The target was dihydroneopterin aldolase from Sphingomonas.

Target sequence: MAPITDRGGAHAELRITVRDLPVMADIGINPHEIGYRQPLIVSVTLGMDRVARDTIDATIDYRQVARAAEALGEQRIALIETFADRLAHACLALSGHAHWCEVTIDKPHALPAGIASITARYETADAAAGRTSAPGT

Starting nanobody, numbered sequentially along the chain: QLQLVESGGGLVQPGGSLRLSCEASGFIYDDYIDYWYRQAPGKQRELVAFITSVGYTFYADSVKGRFTISRDNAKNTVYLQMNSLRPEDTAIYYCAKRVRYDGITEVYWGKGTPVTVSS

A model of the two together, with the target as the first chain:
């Protein structure tokens, strides 16, 4: 059976998600938040362009993603945007298979009547370079 | 379309117990988190507990060890078991469900159920 890259240029995308991971973090700029840990609910999606073999070494180890999120929770970070940026880059650095990383963070304490949420998407330099070198650019 | 209905609130003596229920009806996405919040008179609404779709739980420090959040998926119902109740637990308790689909986040709220802890 031919690899997917041999099928007339067909490209399959696989996504790996760590969803709704609770991470205790000292985050936020309000005086009542500084120096106290609060829960963040973190979700990470990583995209890859290969069909994984039936082995863990052909895909992304989601336990390392969870560990990276928990490690960031051990330090003070003022903005959830910064937390998301650092997490996405850490996750991309963990895997040679991922082309992009999307991080979503919920902050349940952020609003008196709601839940603040952000989503940020980051691409590897190789993925960006591949798009600029595509035929017909 | 998703509706949340709380029940189980009431008047209780200090040291007593109550079990709050939050029944969900309508379409329920599989990417969700369930929450309990409370709001005392003159105060901001505060997070009490949450439970993720895979069963991870969080409790505010003020209720840890006394309150337990749980979910019965067969009944689409979320519970808050409140033990060793104190006068400072007096509040309107709200359930909430955050759902996520197609990059969209929506939060649904119940109408609230009052809890009064007094002699």
């Amino acid at each position: 059976m031919a690899p997917i890259t041999d099928r007339g240029g067909a490209h399959a995308e696989l996504r790996i998600t760590v969803r709704d991971l609770p991470v205790m973090a000292d985050i936020g700029i309000n005086p009542h938040e500084i120096g106290y840990r609060q829960p963040l609910i973190v979700s990470v999606t990583l995209g890859m362009d290969r069909v994984a073999r039936d082995t863990i070494d052909a895909t992304i180890d989601y336990r390392q993603v969870a560990r990276a999120a928990e490690a960031l929770g051990e330090q003070r970070i003022a903005l959830i945007e910064t937390f998301a940026d650092r997490l996405a880059h850490a996750c991309l650095a963990l895997s040679g298979h991922a082309h992009w990383c999307e991080v979503t963070i919920d902050k349940p304490h952020a609003l008196p009547a709601g839940i603040a949420s952000i989503t940020a998407r980051y691409e590897t330099a190789d993925a960006a370079a591949g798009r600029t070198s595509a035929p017909g650019t | 379309q998703l509706q949340l209905v709380e029940s189980g609130g009431g008047l209780v003596q200090p040291g007593g117990s109550l079990r709050l229920s939050c029944e969900a009806s309508g379409f329920i996405y599989d990417d969700y988190i369930d929450y309990w919040y409370r709001q005392a008179p003159g105060k901001q609404r505060e997070l009490v507990a949450f439970i993720t779709s895979v069963g991870y739980t969080f409790y505010a420090d003020s209720v840890k060890g006394r309150f337990t959040i749980s979910r019965d998926n067969a009944k689409n119902t979320v519970y808050l078991q409140m033990n060793s109740l104190r006068p400072e637990d007096t509040a309107i308790y709200y359930c909430a469900k955050r759902v996520r689909y197609d990059g969209i986040t929506e939060v649904y709220w119940g109408k609230g159920t009052p809890v009064t802890v007094s002699s």

All structures and binding effects described here were computed, and none was measured.

Trial 1 made Asp34→Asn + Tyr56→Asp in the starting nanobody, the initial baseline. Asp34 in CDR1 had no steady contact with the target, while Tyr56 in CDR2 rested on target Pro22. The mutant was predicted to bind far less readily and was dropped. It could not be placed reliably on the target. A new carboxylate near target Asp20 may have been repelled, but the two mutations could not be judged separately.

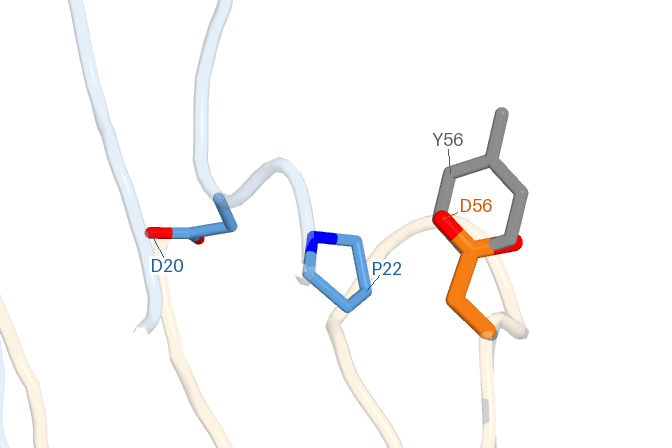
Binder Tyr56→Asp overlaid on the earlier pose, with the old side chain gray, the new one orange, and target Asp20 and Pro22 blue. Only one of the repeated predictions is pictured each time, with dashes for its possible hydrogen bonds; the text goes by what most predictions agree on, which may be fewer bonds.

Trial 2 made Tyr35→Asn in CDR1, where the tyrosine lay against target Ile41, Pro108 and Ile115. The mutation seemed to diminish predicted affinity sharply, and Tyr35 stayed. No dependable binding orientation emerged. A short, polar amide probably could not cover the nonpolar patch that the aromatic ring had spanned.

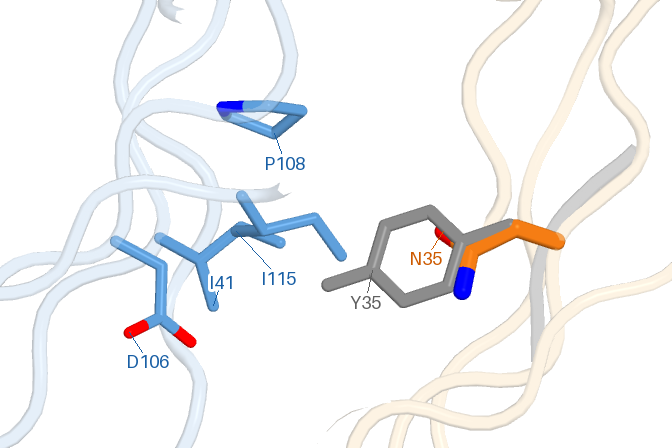
Binder Tyr35→Asn overlaid on the earlier pose, with target Ile41, Asp106, Pro108 and Ile115.

Trial 3 made Ser53→Asp in CDR2, at a serine that only grazed the target loop residues Arg19 and Asp20. All told, the variant was predicted to bind more weakly, and it was set aside. Its position on the target was uncertain. Although aspartate could in principle pair with Arg19, repulsion from the adjacent Asp20 may have counted for more.

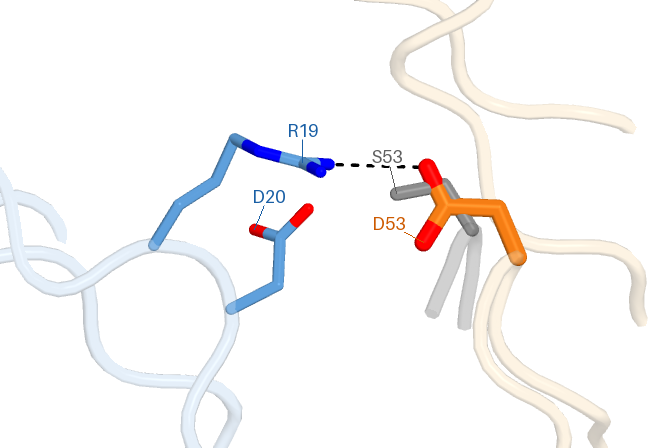
Binder Ser53→Asp beside target Arg19 and Asp20.

Trial 4 made Ile33→Tyr in CDR1, where the isoleucine sat against target Asp20 and Ile41. The computed outcome for engagement of the target was a large loss, so the baseline stood. The mutant gave no convincing complex. The likely problem was size, since a long, rigid phenol needs more room than isoleucine does.

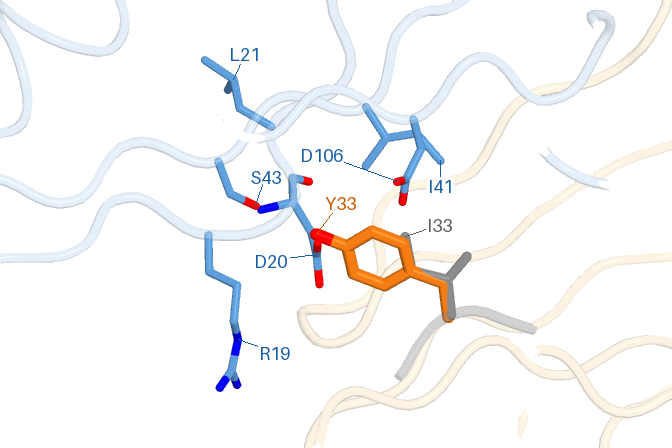
Binder Ile33→Tyr overlaid on the earlier pose, among target residues including Asp20, Ile41 and Asp106.

Trial 5 made Tyr56→Asn, replacing the CDR2 ring that leaned on Pro22 in a target strand. Predicted binding was up, and this variant became the baseline. Asn56 still lay against Pro22, so that contact did not require an aromatic ring. A compact, neutral amide may have fitted more easily, without bringing another negative charge toward target Asp20.

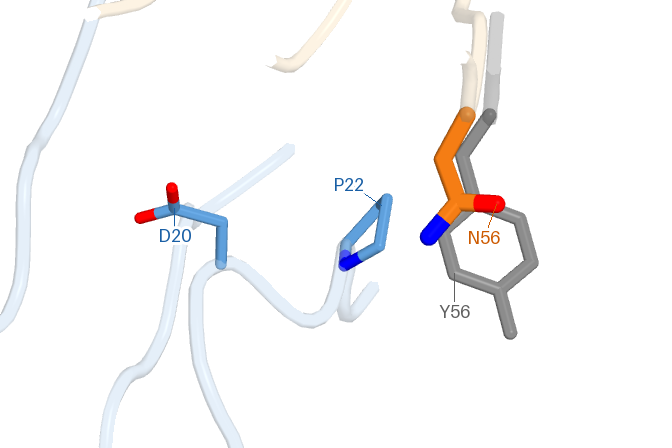
Binder Tyr56→Asn beside target Asp20 and Pro22.

Trial 6 made Thr105→Ala in CDR3, where the threonine just brushed target Ser117. The binder bearing it was expected to stick less well than the baseline, and Thr105 was kept. Alanine brushed Ser117 too, so the contacts did not explain the loss. The branched threonine might have helped to shape the loop.

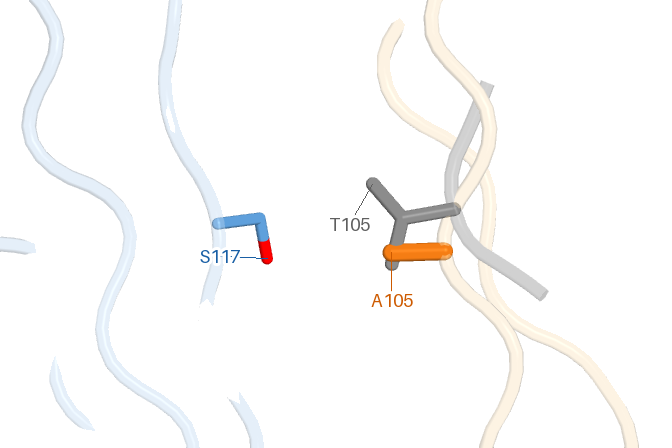
Binder Thr105→Ala beside target Ser117.

Trial 7 made Ile33→Val, taking one carbon from the CDR1 side chain that met target Asp20 and Ile41. The nanobody was now predicted to bind more readily, and Val33 joined Asn56 in the baseline. Valine kept both contacts. It probably supplied the same branched, nonpolar surface with less crowding, which would also fit the earlier loss with tyrosine.

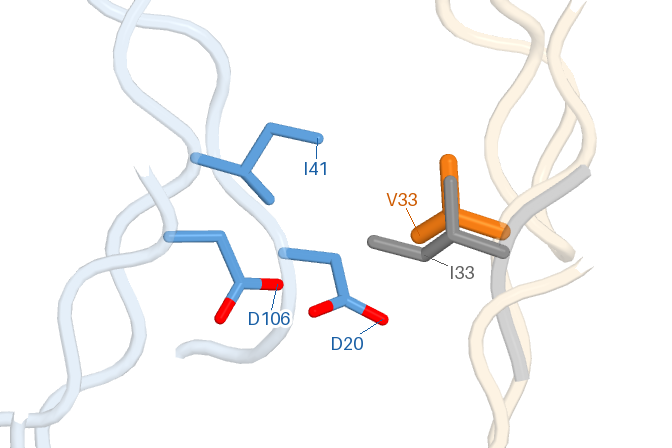
Binder Ile33→Val with target Asp20, Ile41 and Asp106.

Trial 8 made Phe58→Leu + Arg100→Ala. Phe58 in CDR2 covered target Met24 and Pro39, while Arg100 in CDR3 formed a salt bridge with target Asp106 and a hydrogen bond with target Ser117. The pair appeared to diminish computed affinity greatly and was discarded. No reliable bound structure came out. Losing the flat ring, the charge pair or both could have been responsible.

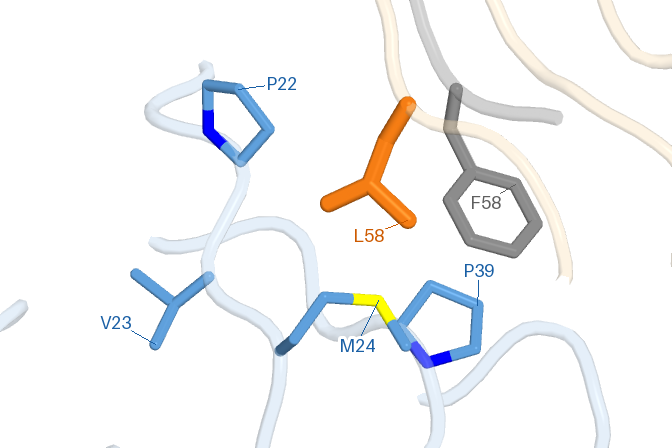
Binder Phe58→Leu with target Pro22, Val23, Met24 and Pro39.

Trial 9 made Val107→Tyr in CDR3, where the valine touched target Ile115. Overall, the variant was predicted to bind about as strongly as the baseline, which kept Val107. Tyr107 held on to Ile115 and formed a hydrogen bond with target Ser117, and binder Tyr37 also reached Ile115. Binder Arg100, however, lost its own hydrogen bond to Ser117, so the gains and the loss may have cancelled.

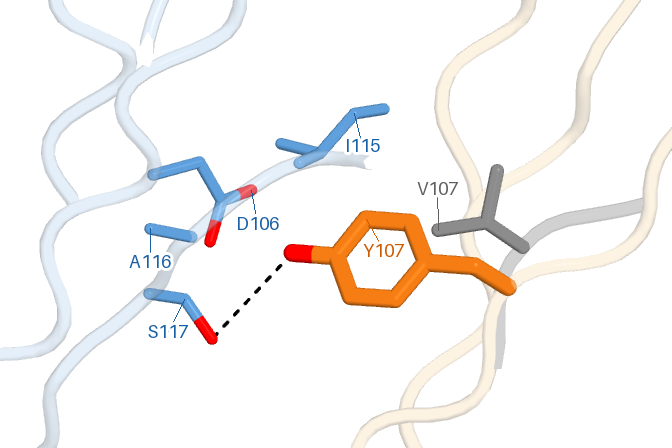
Binder Val107→Tyr with target Asp106, Ile115, Ala116 and Ser117.

Trial 10 made Arg98→Ser in CDR3, at an arginine that formed salt bridges with target Asp20 and Asp106. For modelled engagement of the target, the result was a heavy loss, and Arg98 stayed. Ser98 scarcely reached Asp106. Elsewhere, binder Phe50, Ser53 and Thr105 gained contacts with target Pro108, Asp20 and Ser117, respectively, while binder Val33, Leu47 and Arg100 lost theirs with target Asp20, His109 and Ser117. The new contacts apparently could not replace a long, positive side chain serving both carboxylates.

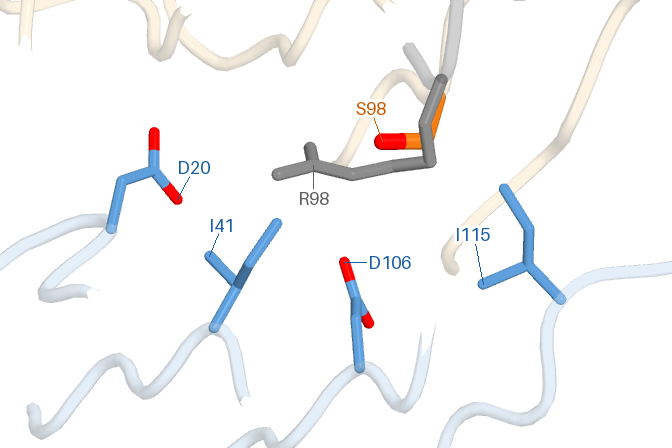
Binder Arg98→Ser with target Asp20, Ile41, Asp106 and Ile115.

Trial 11 made Val33→Asn, putting an amide where the CDR1 valine nestled against target Asp20 and Ile41. Predicted binding was down steeply, and the baseline was unchanged. Asn33 made only glancing contact with target Asp20, Ile41 and Asp106, although binder Ser53 gained a hydrogen bond to Asp20. Small size alone seemed insufficient here, probably because Ile41 was better matched by a nonpolar partner.

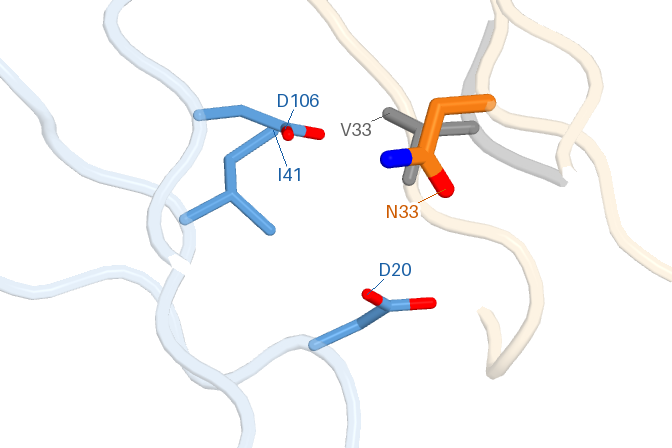
Binder Val33→Asn with target Asp20, Ile41 and Asp106.

Trial 12 made Thr52→Asp in CDR2, where the threonine lay directly against target Asp20. The resulting binder was predicted to stick far worse than the baseline and was not kept. It found no well-defined place on the target. Two carboxylates at such close range would probably repel each other, as suspected for aspartate at neighbouring binder position 53.

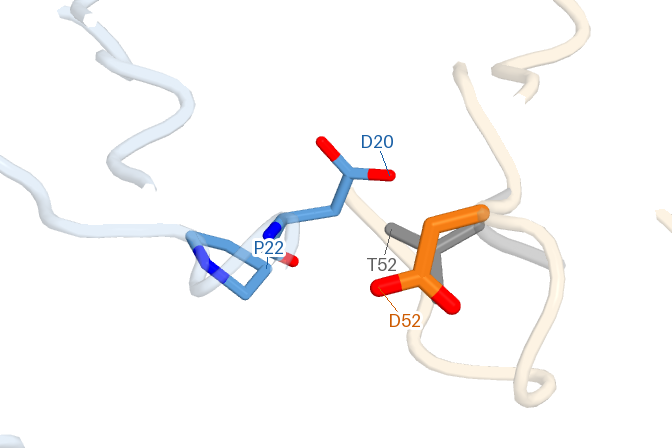
Binder Thr52→Asp overlaid on the earlier pose, with target Asp20 and Pro22.

Trial 13 made Arg100→Ser, changing only the CDR3 arginine that paired with target Asp106 and hydrogen-bonded to target Ser117. This nanobody was computed to bind much less readily, so Arg100 remained. Its bound arrangement could not be established. Serine has neither the reach nor the charge of arginine, and the missing salt bridge was the likely cause. Removing this arginine might therefore have been enough to account for trial 8 as well.

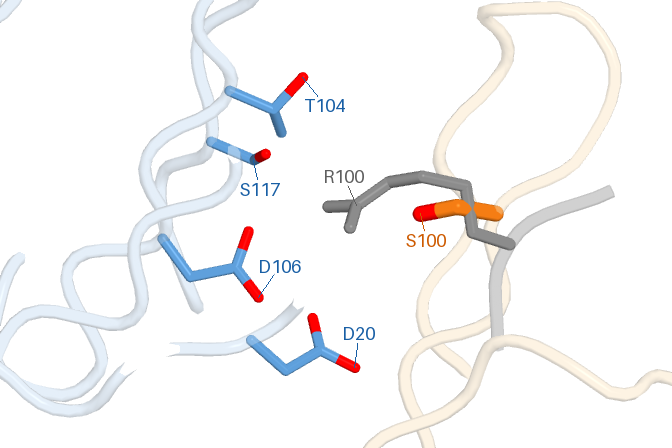
Binder Arg100→Ser with target Asp20, Thr104, Asp106 and Ser117.

Trial 14 made Asp31→Asn + Val107→Tyr. Asp31 in CDR1 rested on target Arg19 but also sat near the like charge of target Asp20, while Val107 in CDR3 touched target Ile115. Together the mutations seemed to enhance predicted affinity, and both entered the baseline. Asn31 stayed against Arg19, and Tyr107 now lay on target Leu111 and Ala116. In the binder framework, Tyr37 gained contacts with target Leu111 and Pro112, and Leu47 with target Pro108, all helical residues. Binder Tyr35 let go of Ile115, and binder Arg100 lost its hydrogen bond to target Ser117. Since Val107→Tyr alone had made little difference to the same baseline, relief of repulsion at position 31 was a plausible cause, either by itself or together with the repositioned tyrosine.

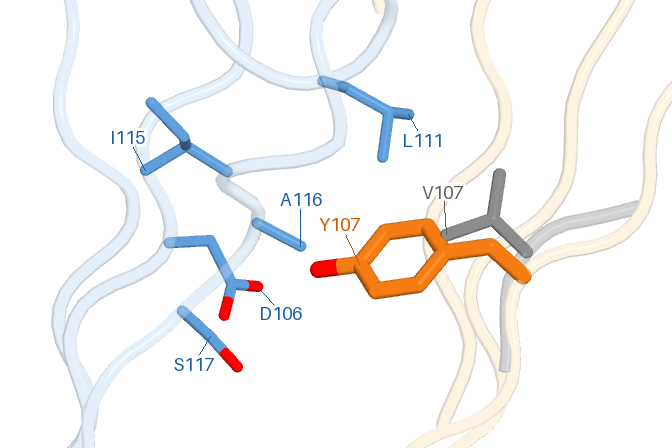
Binder Val107→Tyr with target Asp106, Leu111, Ile115, Ala116 and Ser117.

Trial 15 made Val33→Leu + Phe58→Val. Val33 in CDR1 met target Asp20 and Ile41, and Phe58 in CDR2 lay over target Met24 and Pro39. All told, the variant was predicted to bind far more weakly, and it was dropped. Leu33 kept the same partners, whereas Val58 touched target Pro22 and Pro39 but no longer Met24. Binder Tyr107 gained a hydrogen bond to target Asp106 and a contact with target Ile115, but binder Tyr37 parted from target Leu111 and Pro112, and binder Arg45 from Pro112. More bulk at one site and less at the other may have tilted the framework away from the helical patch, though neither mutation was isolated.

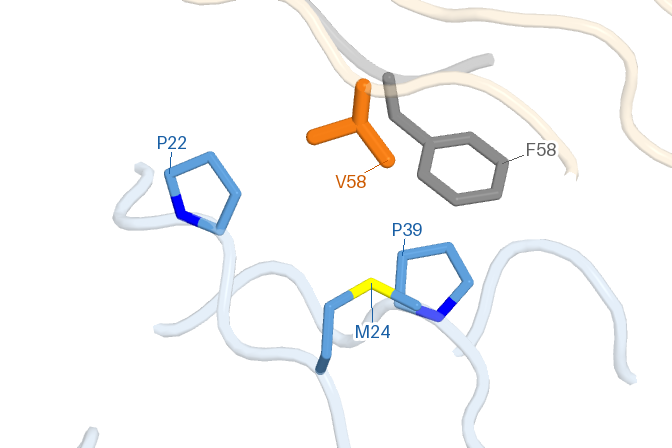
Binder Phe58→Val with target Pro22, Met24 and Pro39.

Trial 16 made Asn56→Tyr, restoring the original CDR2 residue where asparagine touched target Pro22. Computed binding was down by a wide margin, and Asn56 was retained. Tyr56 still met Pro22, and binder Tyr107 picked up target Ile115. Once again binder Tyr37 lost target Leu111 and Pro112, and binder Arg45 lost Pro112. The larger ring may have shifted how the whole nanobody sat, at a cost to distant framework contacts. The preference for asparagine agreed with trial 5.

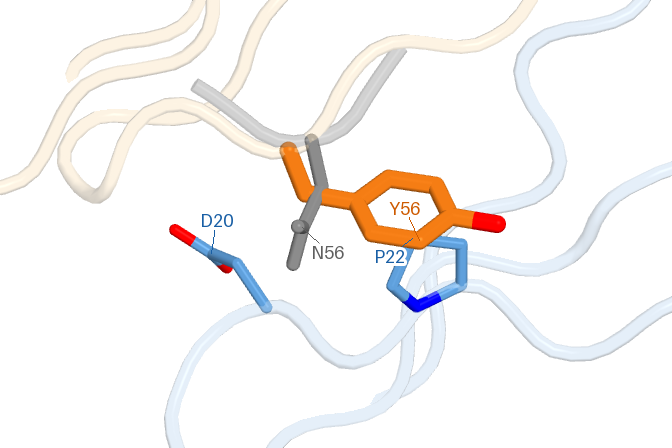
Binder Asn56→Tyr beside target Asp20 and Pro22.

Trial 17 made Val33→Lys + Asn56→Trp, at the CDR1 contact with target Asp20 and Ile41 and the CDR2 contact with target Pro22. The binder bearing both was expected to stick much worse than the baseline, and neither was adopted. No trustworthy complex was obtained. Lysine might have paired with Asp20, but it was probably too long and polar for the space beside Ile41, and tryptophan may have shared tyrosine's problem of bulk. Their separate effects remained unknown.

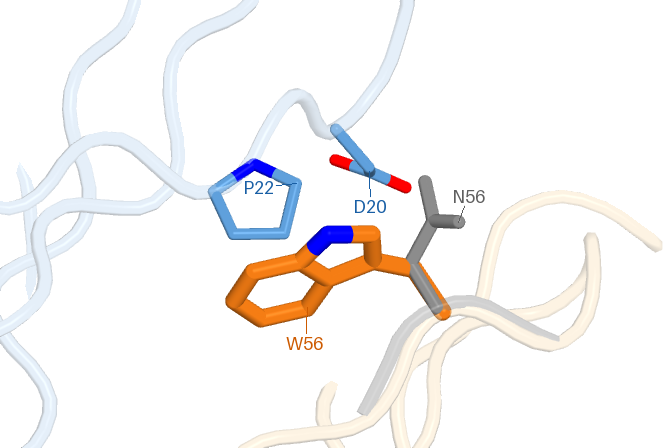
Binder Asn56→Trp overlaid on the earlier pose, with target Asp20 and Pro22.

Trial 18 made Thr57→Ile at a CDR2 position with no lasting target contact. The predicted outcome for engagement of the target was essentially no change, and the baseline kept Thr57. Ile57 made no steady contact either. Binder Ser53 gained a hydrogen bond to target Arg19, and binder Val33 lost touch with target Asp20. The mutation was probably tolerated because the side chain lay outside the interface.

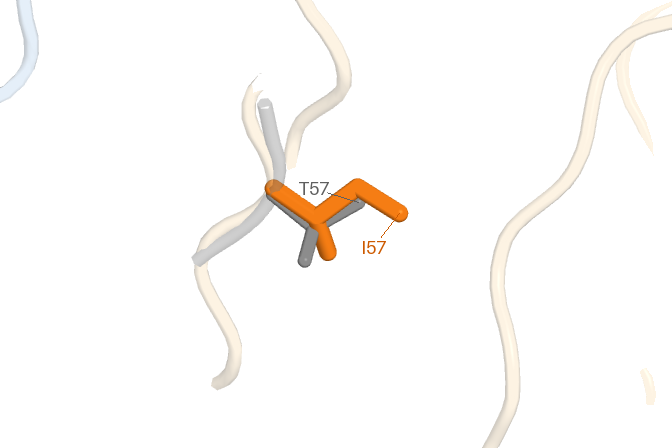
Binder Thr57→Ile, with no target residue near enough to be drawn.

The best design was the baseline set in trial 14, carrying Asp31→Asn + Ile33→Val + Tyr56→Asn + Val107→Tyr. It was predicted to bind far better than the starting nanobody, and its interface was modelled with confidence.

Final sequence: QLQLVESGGGLVQPGGSLRLSCEASGFIYDNYVDYWYRQAPGKQRELVAFITSVGNTFYADSVKGRFTISRDNAKNTVYLQMNSLRPEDTAIYYCAKRVRYDGITEYYWGKGTPVTVSS

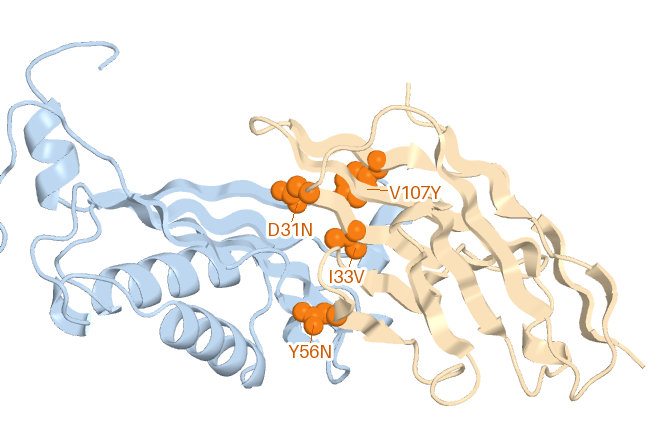
The whole final complex, with the target pale blue, the binder pale orange, and the side chains that differ from the start as orange spheres.

The predictions favored a binder that met target Asp20 and Asp106 with long, positive side chains. Binder Arg98 and Arg100 each bridged both acids in the final model, and serine could replace neither. Nearby, the predictions favored neutral residues, namely binder Thr52, Ser53 and probably Asn31. On the target's strands, they favored a small, nonpolar binder Val33 against Ile41, an aromatic binder Tyr35 reaching from Ile41 to the helical Pro108, and a compact, neutral binder Asn56 against Pro22.

Binder Phe58 covered target Met24 and Pro39, although it was never mutated alone, and binder Tyr107 lay on target Leu111 and Ala116, with a predicted gain only alongside Asn31. Binder Phe50 added an aromatic contact around target Pro39 and Ile41, while framework Tyr37, Arg45, Leu47 and Trp109 held the target's helical patch from Pro108 to Pro112, all untested by mutation. The predictions argued against acidic side chains near target Asp20, bulky or polar residues at binder position 33, a large ring at 56, and trading Tyr35 or either CDR3 arginine for a short polar residue.